# Fitting a Nanobody to a Phage Protein

A tyrosine on a loop of our target, a phage protein, lies against the CDR2 loop of the starting nanobody. Nearby, a helix presents aromatic and charged side chains to the binder.

Target sequence: MNYNVYCDESCHLEHDGINVMTLGAVWCSKEKVKVINSRIIEIKEKHGIYANAEIKWTKVSPSKLCLYSDIVDYFFSERDLHFRGLVIPDKGILNHDRFAQTHDDWYYKMYFDMLKAIFSPNDAYNIYIDIKDTHSYRKAQKLHEVCCNSAYDFSARIIKKIQPIRSHEVQIMQLVDILTGALGYRNRRFPETFSQSEAKKQLISQIQESSHYSLTQTTLYRESKVNLLVWESNK

Starting nanobody: QVQLVESGGGLVQAGGSLRLSCAASGSISDIIAMGWYRQAPGKQRELVAAINFLGGINYADSVKGRFTLSRDNAKNTVYLQMNSLKPEDTAVYYCNVELIRDYWGQGTQVTVSS

Predicted complex (target, then binder):
């Protein structure tokens, strides 16, 4: 059938000079998109937030925790919502000089590696990535090429499009940001002197309890709700 | 660590057949594709046939209808049945396993005499 896939990424430089990269995708059937977006708006309005107000991981705070907790509860209660995340604990491991690959080639292969567990040859996918800068359209075009080539989908029957969108205009993209941010935060290597946000820790604990995962380890390939890949350099 | 074991090459007369085998082992979860490339002296390495994570098979035009790729999913082994061989098929055949990076076999010589 037809699915919509909403993708986000983040990269954090740790205190030891190592970059941690996180990719995330939320997908649902295309027919459910309007209902899901409406439900997210309803949760915002319950907490006194306008529909067009952006929610995101960086805004998780003690005063807003109940809002974000309800968003996470909705994700787990909605059977048509699914998440896949990919964590690269040391982006420096991706040293392309040894294998004569460019950084761009490696980036798109990692992005594809995140997405490929979602794909089925009998289904069709519309993929949306967040607009970050003027290069987002080129990025979407290149990613589409990489995905279609790897899937042998030369007529774009399976991977119909990859398209940039503005995250503040799409409710599901805001959900992707929250889940991807939580995954990234759980996999950060904070120094012992760093005071972590208690609100973010509580939200992560809620995700851990609801998913039954630590969020630090690769899950089974066929995991359908919270599917994780923690990348290792020897792969 | 990925190990590839290739077998089945050799010398054959034009019109004959050979079957290549490649077994992958080690850290091989999440394979994107497996298959065969070949390289003749003085030429670039080229795709012969590969099977991907969706079960799709991609053949080079020069071998379509003559070569058949199959896979034993339980053993992560691919087989290349090469029929109606031509002198132009003479090359070193390399097994390839694509993960996030490519892994290559050591190669097996296929020589087709006229």
């Amino acid at each position: 059938m037809n699915y919509n896939v909403y993708c986000d990424e983040s990269c954090h430089l740790e205190h030891d000079g190592i970059n941690v990269m996180t990719l995330g995708a939320v997908w649902c059937s295309k027919e459910k998109v309007k209902v899901i977006n409406s439900r997210i708006i309803e949760i915002k309005e319950k907490h006194g937030i306008y529909a067009n107000a952006e929610i995101k991981w960086t805004k998780v705070s003690p005063s807003k925790l109940c809002l974000y907790s309800d968003i996470v509860d909705y994700f787990f209660s909605e059977r048509d919502l699914h998440f896949r995340g990919l964590v690269i604990p040391d982006k420096g491991i991706l040293n392309h000089d040894r294998f004569a690959q460019t950084h761009d080639d490696w980036y798109y292969k990692m992005y594809f590696d995140m997405l490929k567990a979602i794909f089925s040859p009998n289904d069709a996918y519309n993929i949306y990535i967040d607009i970050k800068d003027t290069h987002s359209y080129r990025k979407a075009q290149k990613l589409h090429e990489v995905c279609c080539n790897s899937a042998y989908d030369f007529s774009a029957r399976i991977i119909k499009k990859i398209q940039p969108i503005r995250s503040h205009e799409v409710q599901i993209m805001q959900l992707v940001d929250i889940l991807t941010g939580a995954l990234g935060y759980r996999n950060r290597r904070f120094p012992e002197t760093f005071s972590q946000s208690e609100a973010k820790k509580q939200l992560i604990s809620q995700i851990q309890e609801s998913s039954h995962y630590s969020l630090t380890q690769t899950t089974l390939y066929r995991e359908s709700k919270v599917n994780l890949l923690v990348w290792e350099s020897n792969k | 660590q990925v190990q590839l074991v290739e077998s089945g090459g050799g010398l054959v007369q034009a019109g004959g057949s050979l079957r290549l085998s490649c077994a992958a082992s080690g850290s091989i979860s999440d394979i994107i594709a497996m298959g065969w490339y070949r390289q003749a002296p003085g030429k670039q390495r080229e795709l012969v046939a590969a099977i991907n994570f969706l079960g799709g098979i991609n053949y080079a035009d020069s071998v379509k209808g003559r070569f058949t790729l199959s896979r034993d999913n339980a053993k992560n082994t691919v087989y290349l049945q090469m029929n109606s061989l031509k002198p132009e098929d003479t090359a070193v055949y390399y097994c390839n396993v694509e993960l996030i990076r490519d892994y290559w076999g050591q190669g097996t010589q296929v020589t087709v005499s006229s």

Every structure and binding effect here is computed, not measured. Residues are numbered sequentially along each chain, without an antibody numbering scheme. Each variant is compared with the parent, the best design up to that point.

## 1. p.Asp30Ser/p.Asn52Leu

Problem: Binder Asp30, in CDR1, grazes target Lys116, Tyr221 and Leu229. Asn52, in CDR2, hydrogen-bonds to the backbone of target Ser150 and Ala151 and rests against Tyr152. If we introduce p.Asp30Ser/p.Asn52Leu, should we expect the binder to improve?

Solution: No, expect a steep decline, with no reliable pose. Leucine cannot make asparagine's side-chain hydrogen bonds, a plausible cause, though we cannot separate the two substitutions.

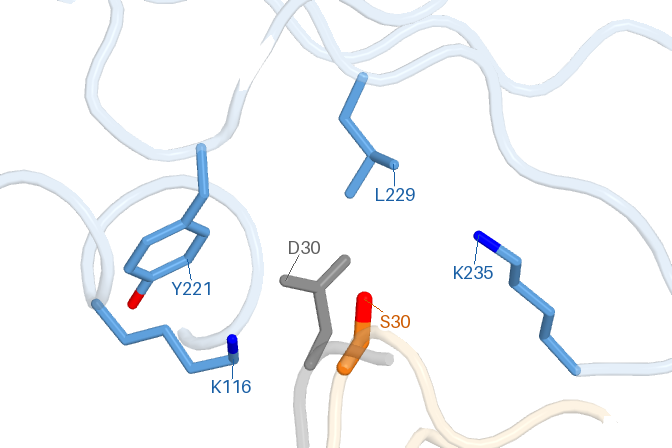
The p.Asp30Ser substitution, laid onto the parent's pose near target Lys116, Tyr221 and Leu229, with the old side chain gray, the new one orange and target residues blue. The close-ups each come from a single predicted structure, whose polar contacts are dashed; the text counts only contacts that most of the models share.

## 2. p.Ser29Thr/p.Ile100Thr

Problem: Binder Ser29, in CDR1, just reaches target Lys235, while Ile100, in CDR3, nestles against target Trp106, Met110, Asp113 and Trp231. What is your verdict on p.Ser29Thr/p.Ile100Thr: a help, a hindrance or neither?

Solution: A major hindrance to predicted binding. The variant has no dependable placement. Small, polar threonine probably suits the largely hydrophobic patch around position 100 poorly, although Thr29 may share the blame.

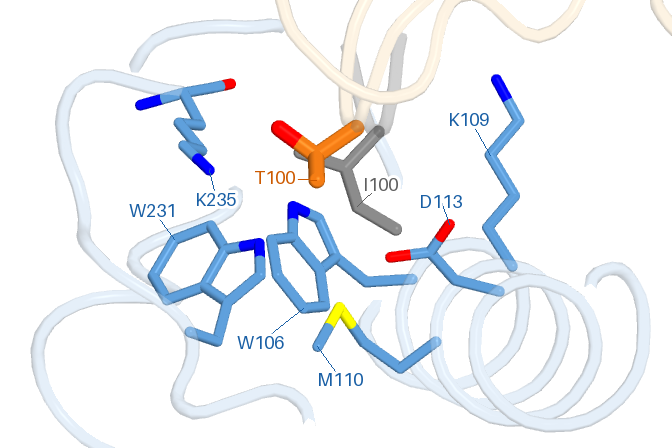
The p.Ile100Thr substitution, laid onto the parent's pose beside target Trp106, Met110, Asp113 and Trp231.

## 3. p.Phe53Trp/p.Arg101Phe

Problem: Binder Phe53, in CDR2, lies against target Phe112, Lys116, Phe119 and Ala151. Arg101, in CDR3, leans on target Phe99. Is p.Phe53Trp/p.Arg101Phe harmful or helpful to the complex?

Solution: Helpful, by prediction, and this variant becomes the parent. Trp53 trades target Phe119 for Ser150 and hydrogen-bonds to the backbone of Lys116, which phenylalanine's ring cannot do. Binder Phe101 keeps target Phe99 and adds Gln101 and Trp231. Either aromatic ring could be responsible.

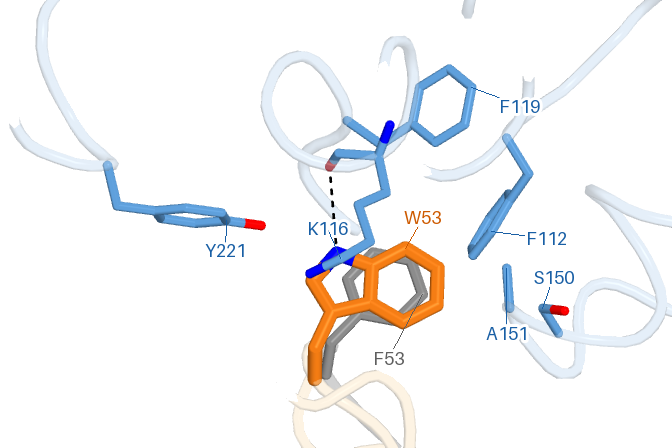
The p.Phe53Trp substitution among target Phe112, Lys116, Phe119, Ser150 and Ala151.

## 4. p.Phe101Arg

Problem: Binder Phe101 touches target Phe99, Gln101 and Trp231. Restore arginine there while keeping Trp53. Does the p.Phe101Arg variant gain or lose affinity?

Solution: It loses predicted affinity. Arginine retains only target Phe99. The salt bridge from binder Glu98 to target Lys109 also goes, as does the contact between binder Ile100 and target Asp113. Phe101 therefore contributes in this parent, probably by covering aromatic surface better than a flexible, charged chain.

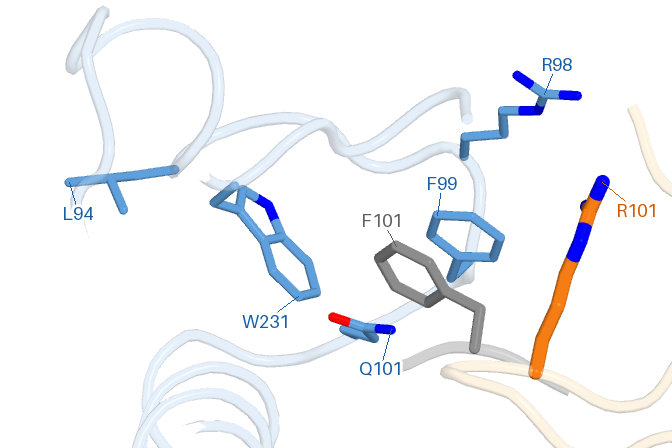
The p.Phe101Arg substitution near target Phe99, Gln101 and Trp231.

## 5. p.Ile31Asp

Problem: Binder Ile31, in CDR1, only brushes target Lys116. Suppose we introduce p.Ile31Asp. What happens to binding?

Solution: Predicted binding drops sharply, and no trustworthy pose emerges. So faint an original contact does not explain this. Perhaps isoleucine supports the shape of CDR1 in a way that charged aspartate cannot.

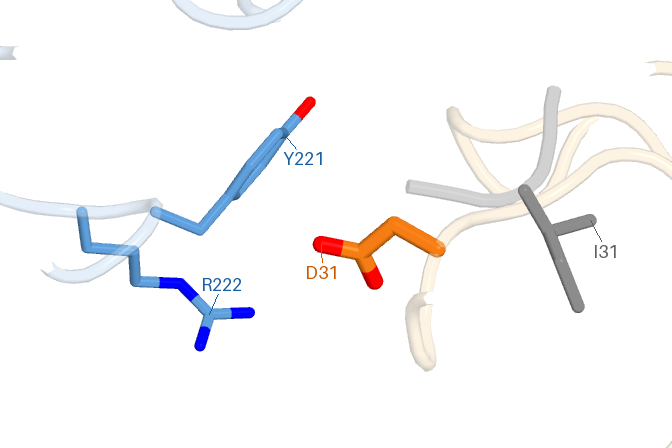
The p.Ile31Asp substitution, laid onto the parent's pose with target Tyr221 and Arg222.

## 6. p.Ile32Ala

Problem: Binder Ile32, also in CDR1, sits against Phe112 and Lys116 on the target helix. Should we expect p.Ile32Ala to improve the binder?

Solution: No, expect a large decline. Alanine still touches target Lys116 but loses Phe112, and binder Ile100 leaves target Asp113. A backbone hydrogen bond appears between binder Asp30 and target Lys116, and binder Phe101 reaches target Trp106, but these do not compensate. A methyl group seems too small for the space.

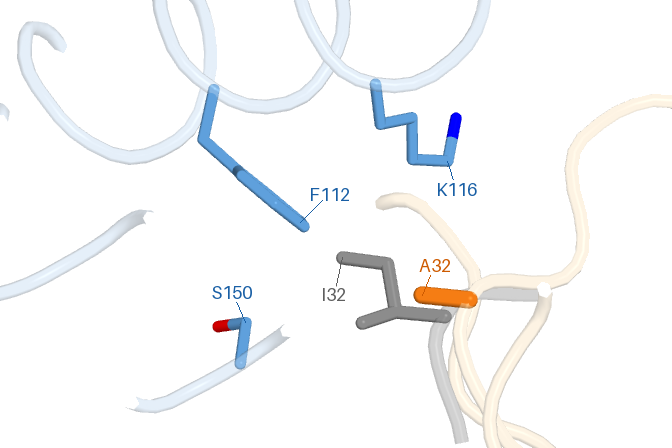
The p.Ile32Ala substitution beside target Phe112 and Lys116.

## 7. p.Ile32Gln

Problem: Return to binder Ile32, against target Phe112 and Lys116, and consider a longer, polar side chain. Is p.Ile32Gln a help, a hindrance or neither?

Solution: A severe hindrance in the prediction. Yet glutamine keeps both neighbors and hydrogen-bonds to target Asp113, while binder Asp30 and Phe101 gain the same contacts as with alanine. The contacts do not account for the loss. Compact, branched shape may matter more here than reach.

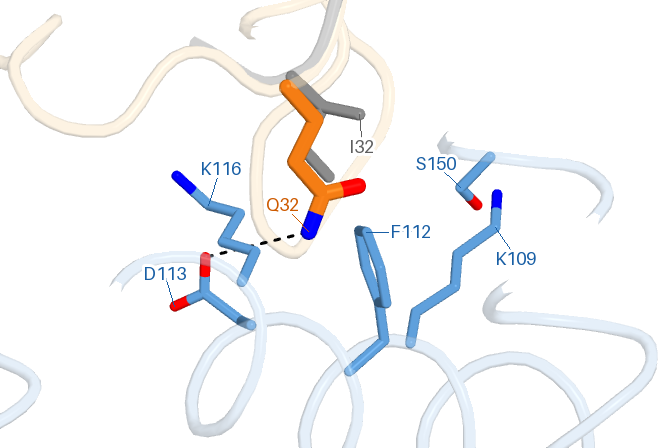
The p.Ile32Gln substitution beside target Phe112, Asp113 and Lys116.

## 8. p.Leu99His/p.Phe101Leu

Problem: In CDR3, binder Leu99 skims target Lys109, and Phe101 meets target Phe99, Gln101 and Trp231. Is p.Leu99His/p.Phe101Leu harmful or helpful?

Solution: Harmful to the modelled complex. His99 finds no lasting partner, and Leu101 keeps only target Phe99. Elsewhere, binder Ser27 hydrogen-bonds to target Asn234 and binder Asp30 settles against target Leu229. Leucine may lack the breadth of a ring, though histidine could also be costly.

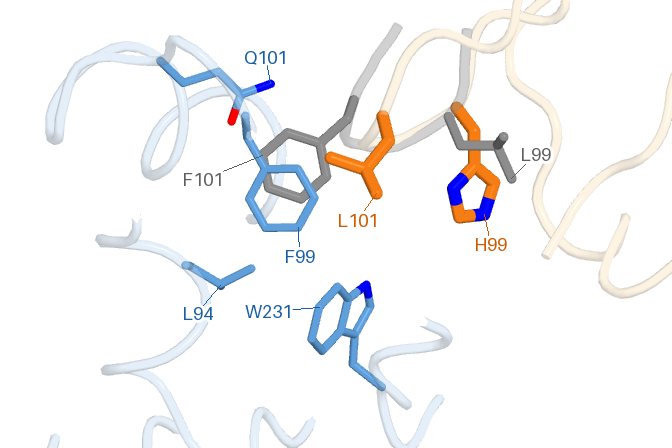
The p.Leu99His/p.Phe101Leu variant near target Phe99, Gln101 and Trp231.

## 9. p.Gly56Asp

Problem: Binder Gly56, in CDR2, makes glancing contact with target Tyr152. Tell me whether p.Gly56Asp gains or loses affinity.

Solution: It loses a great deal of predicted affinity and cannot be placed with confidence. A likely reason is the cost of stripping water from a carboxylate beside a largely nonpolar surface.

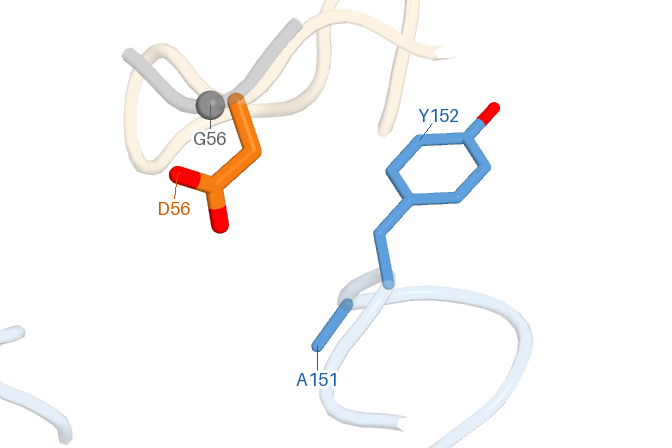
The p.Gly56Asp substitution with target Ala151 and Tyr152.

## 10. p.Gly56Ile

Problem: Start again from binder Gly56, at the edge of target Tyr152. What happens to binding with p.Gly56Ile?

Solution: Predicted binding increases, giving us a new parent. Isoleucine fits against target Pro121 and Tyr152. The gain comes even though binder Glu98 loses its salt bridge to target Lys109, and binder Ile100 and Phe101 both leave target Trp231. Since this position accepts a side chain, aspartate's trouble was probably its chemistry rather than its bulk.

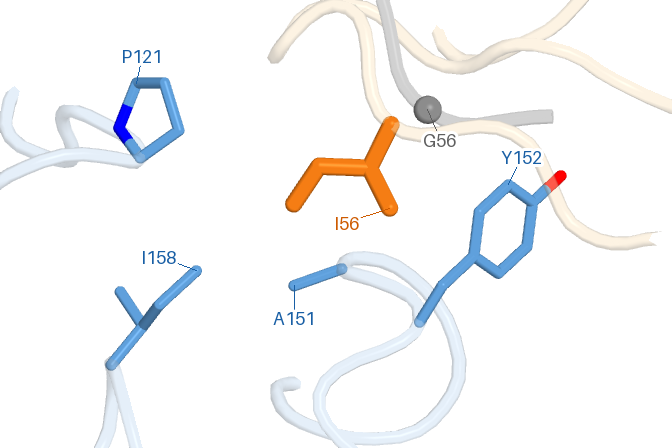
The p.Gly56Ile substitution beside target Pro121 and Tyr152.

## 11. p.Asp30Tyr

Problem: In this parent, binder Asp30 lightly touches target Lys116. If we introduce p.Asp30Tyr, should we expect an improvement?

Solution: No, expect a decline. Tyrosine lies against target Leu229, and the salt bridge between binder Glu98 and target Lys109 returns, so the contacts leave the loss unexplained. A bulky ring may be awkward near the charged face of the helix.

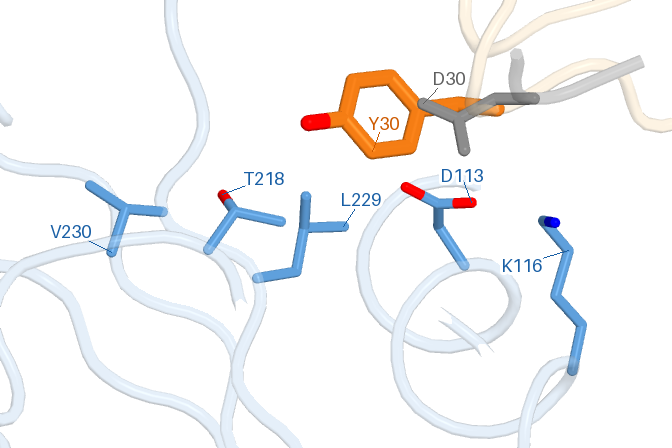
The p.Asp30Tyr substitution near target Asp113, Lys116 and Leu229.

## 12. p.Ala33Gly/p.Leu54Ile

Problem: Binder Ala33, in CDR1, grazes target Tyr152. Leu54, in CDR2, now spans target Phe119, Ser120, Pro121 and Ala151. Your verdict on p.Ala33Gly/p.Leu54Ile: help, hindrance or neither?

Solution: A large hindrance, as computed. Gly33 has no stable target contact, and Ile54 holds only Pro121. Binder Glu98 regains target Lys109 and binder Ile100 regains target Trp231, to no avail. Isoleucine branches closer to the backbone than leucine and may fit this recess poorly, while glycine may also loosen CDR1.

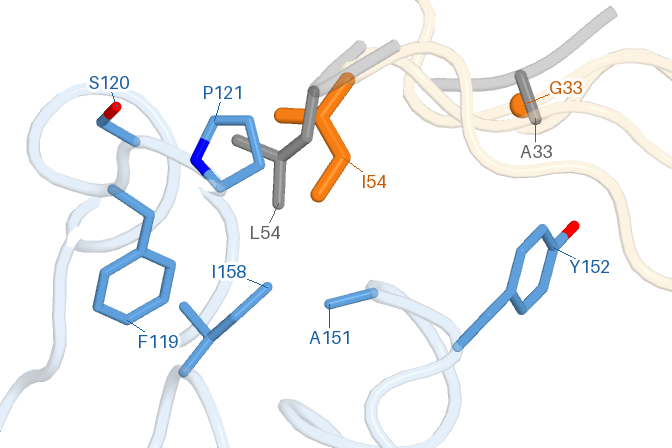
The p.Ala33Gly/p.Leu54Ile variant near target Phe119, Ser120, Pro121, Ala151 and Tyr152.

## 13. p.Asp30Asn/p.Ile100Phe

Problem: Binder Asp30 still only brushes target Lys116, and Ile100 rests on target Met110 and Asp113. Is p.Asp30Asn/p.Ile100Phe harmful or helpful to the complex?

Solution: Helpful, the prediction says, and both substitutions carry forward. Asn30 hydrogen-bonds to target Asp113 and Lys116. Phe100 lies among target Trp106, Lys109, Met110 and Trp231, with a backbone hydrogen bond to Lys109. A neutral amide can partner both acid and base, and a ring plausibly fills the hydrophobic patch better. Neither substitution is tested alone, so we cannot divide the credit.

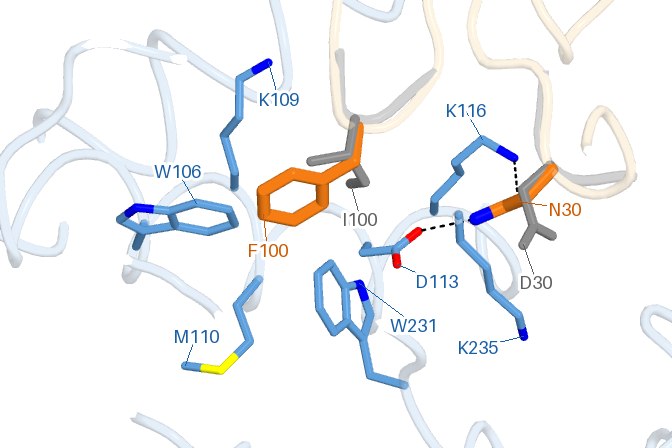
The p.Asp30Asn/p.Ile100Phe variant with target Trp106, Lys109, Met110, Asp113, Lys116 and Trp231.

## 14. p.Ile32Thr/p.Phe101Arg

Problem: Binder Ile32 contacts target Phe112 and Lys116, and Phe101 now touches target Phe99 and Trp106. Does p.Ile32Thr/p.Phe101Arg gain or lose affinity?

Solution: Neither; predicted affinity is about the same, and the parent stays. Thr32 keeps target Phe112 and hydrogen-bonds to Lys116, while Arg101 has no persistent partner. Binder Asn30 gains a backbone hydrogen bond to target Lys116 but loses its bond to Asp113. Threonine branches like isoleucine, which may explain its tolerance. It could be offsetting a cost from arginine, or Phe101 may matter less once Phe100 is present.

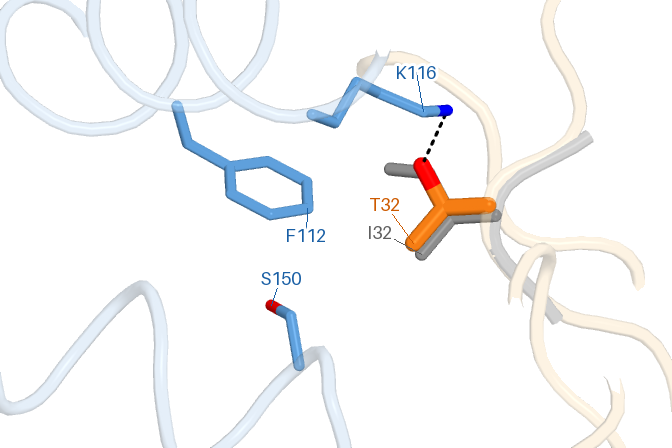
The p.Ile32Thr substitution beside target Phe112 and Lys116.

## What this target wants

The best design is variant 13, carrying p.Asp30Asn/p.Phe53Trp/p.Gly56Ile/p.Ile100Phe/p.Arg101Phe. It is predicted to bind far better than the starting nanobody, with a confidently modelled interface.

Final sequence: QVQLVESGGGLVQAGGSLRLSCAASGSISNIIAMGWYRQAPGKQRELVAAINWLGIINYADSVKGRFTLSRDNAKNTVYLQMNSLKPEDTAVYYCNVELFFDYWGQGTQVTVSS

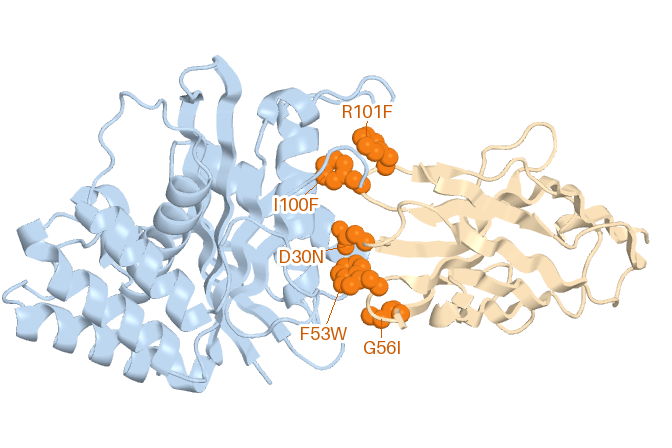
The whole final complex, with the target pale blue, the binder pale orange and side chains that differ from the start as orange spheres.

In CDR2, the predictions favor hydrophobic cover around a polar anchor. Binder Asn52 bonds to the backbone of target Ser150 and Ala151, while Leu54 and Ile56 cover target Pro121, and Ile56 joins Asn52 and Asn58 against target Tyr152. Binder Trp53 reaches target Phe112 and Lys116, though its advantage over phenylalanine is never isolated.

In CDR1, they favor a small neutral amide at position 30, facing target Asp113 and Lys116, with isoleucine kept at 31 and a compact, branched side chain at 32. In CDR3, they favor aromatic rings at 100 and 101 against target Phe99, Trp106, Met110 and Trp231, although the need for Phe101 may depend on its neighbors.

The predictions argue against aspartate at binder positions 31 or 56, alanine or glutamine at 32, and tyrosine at 30. Leu52, Ile54 and Thr100 are suspect, but appear only in paired substitutions. An added hydrogen bond or salt bridge is no guarantee of improvement: this site appears to favor side chains whose shape and polarity both match the surface they cover.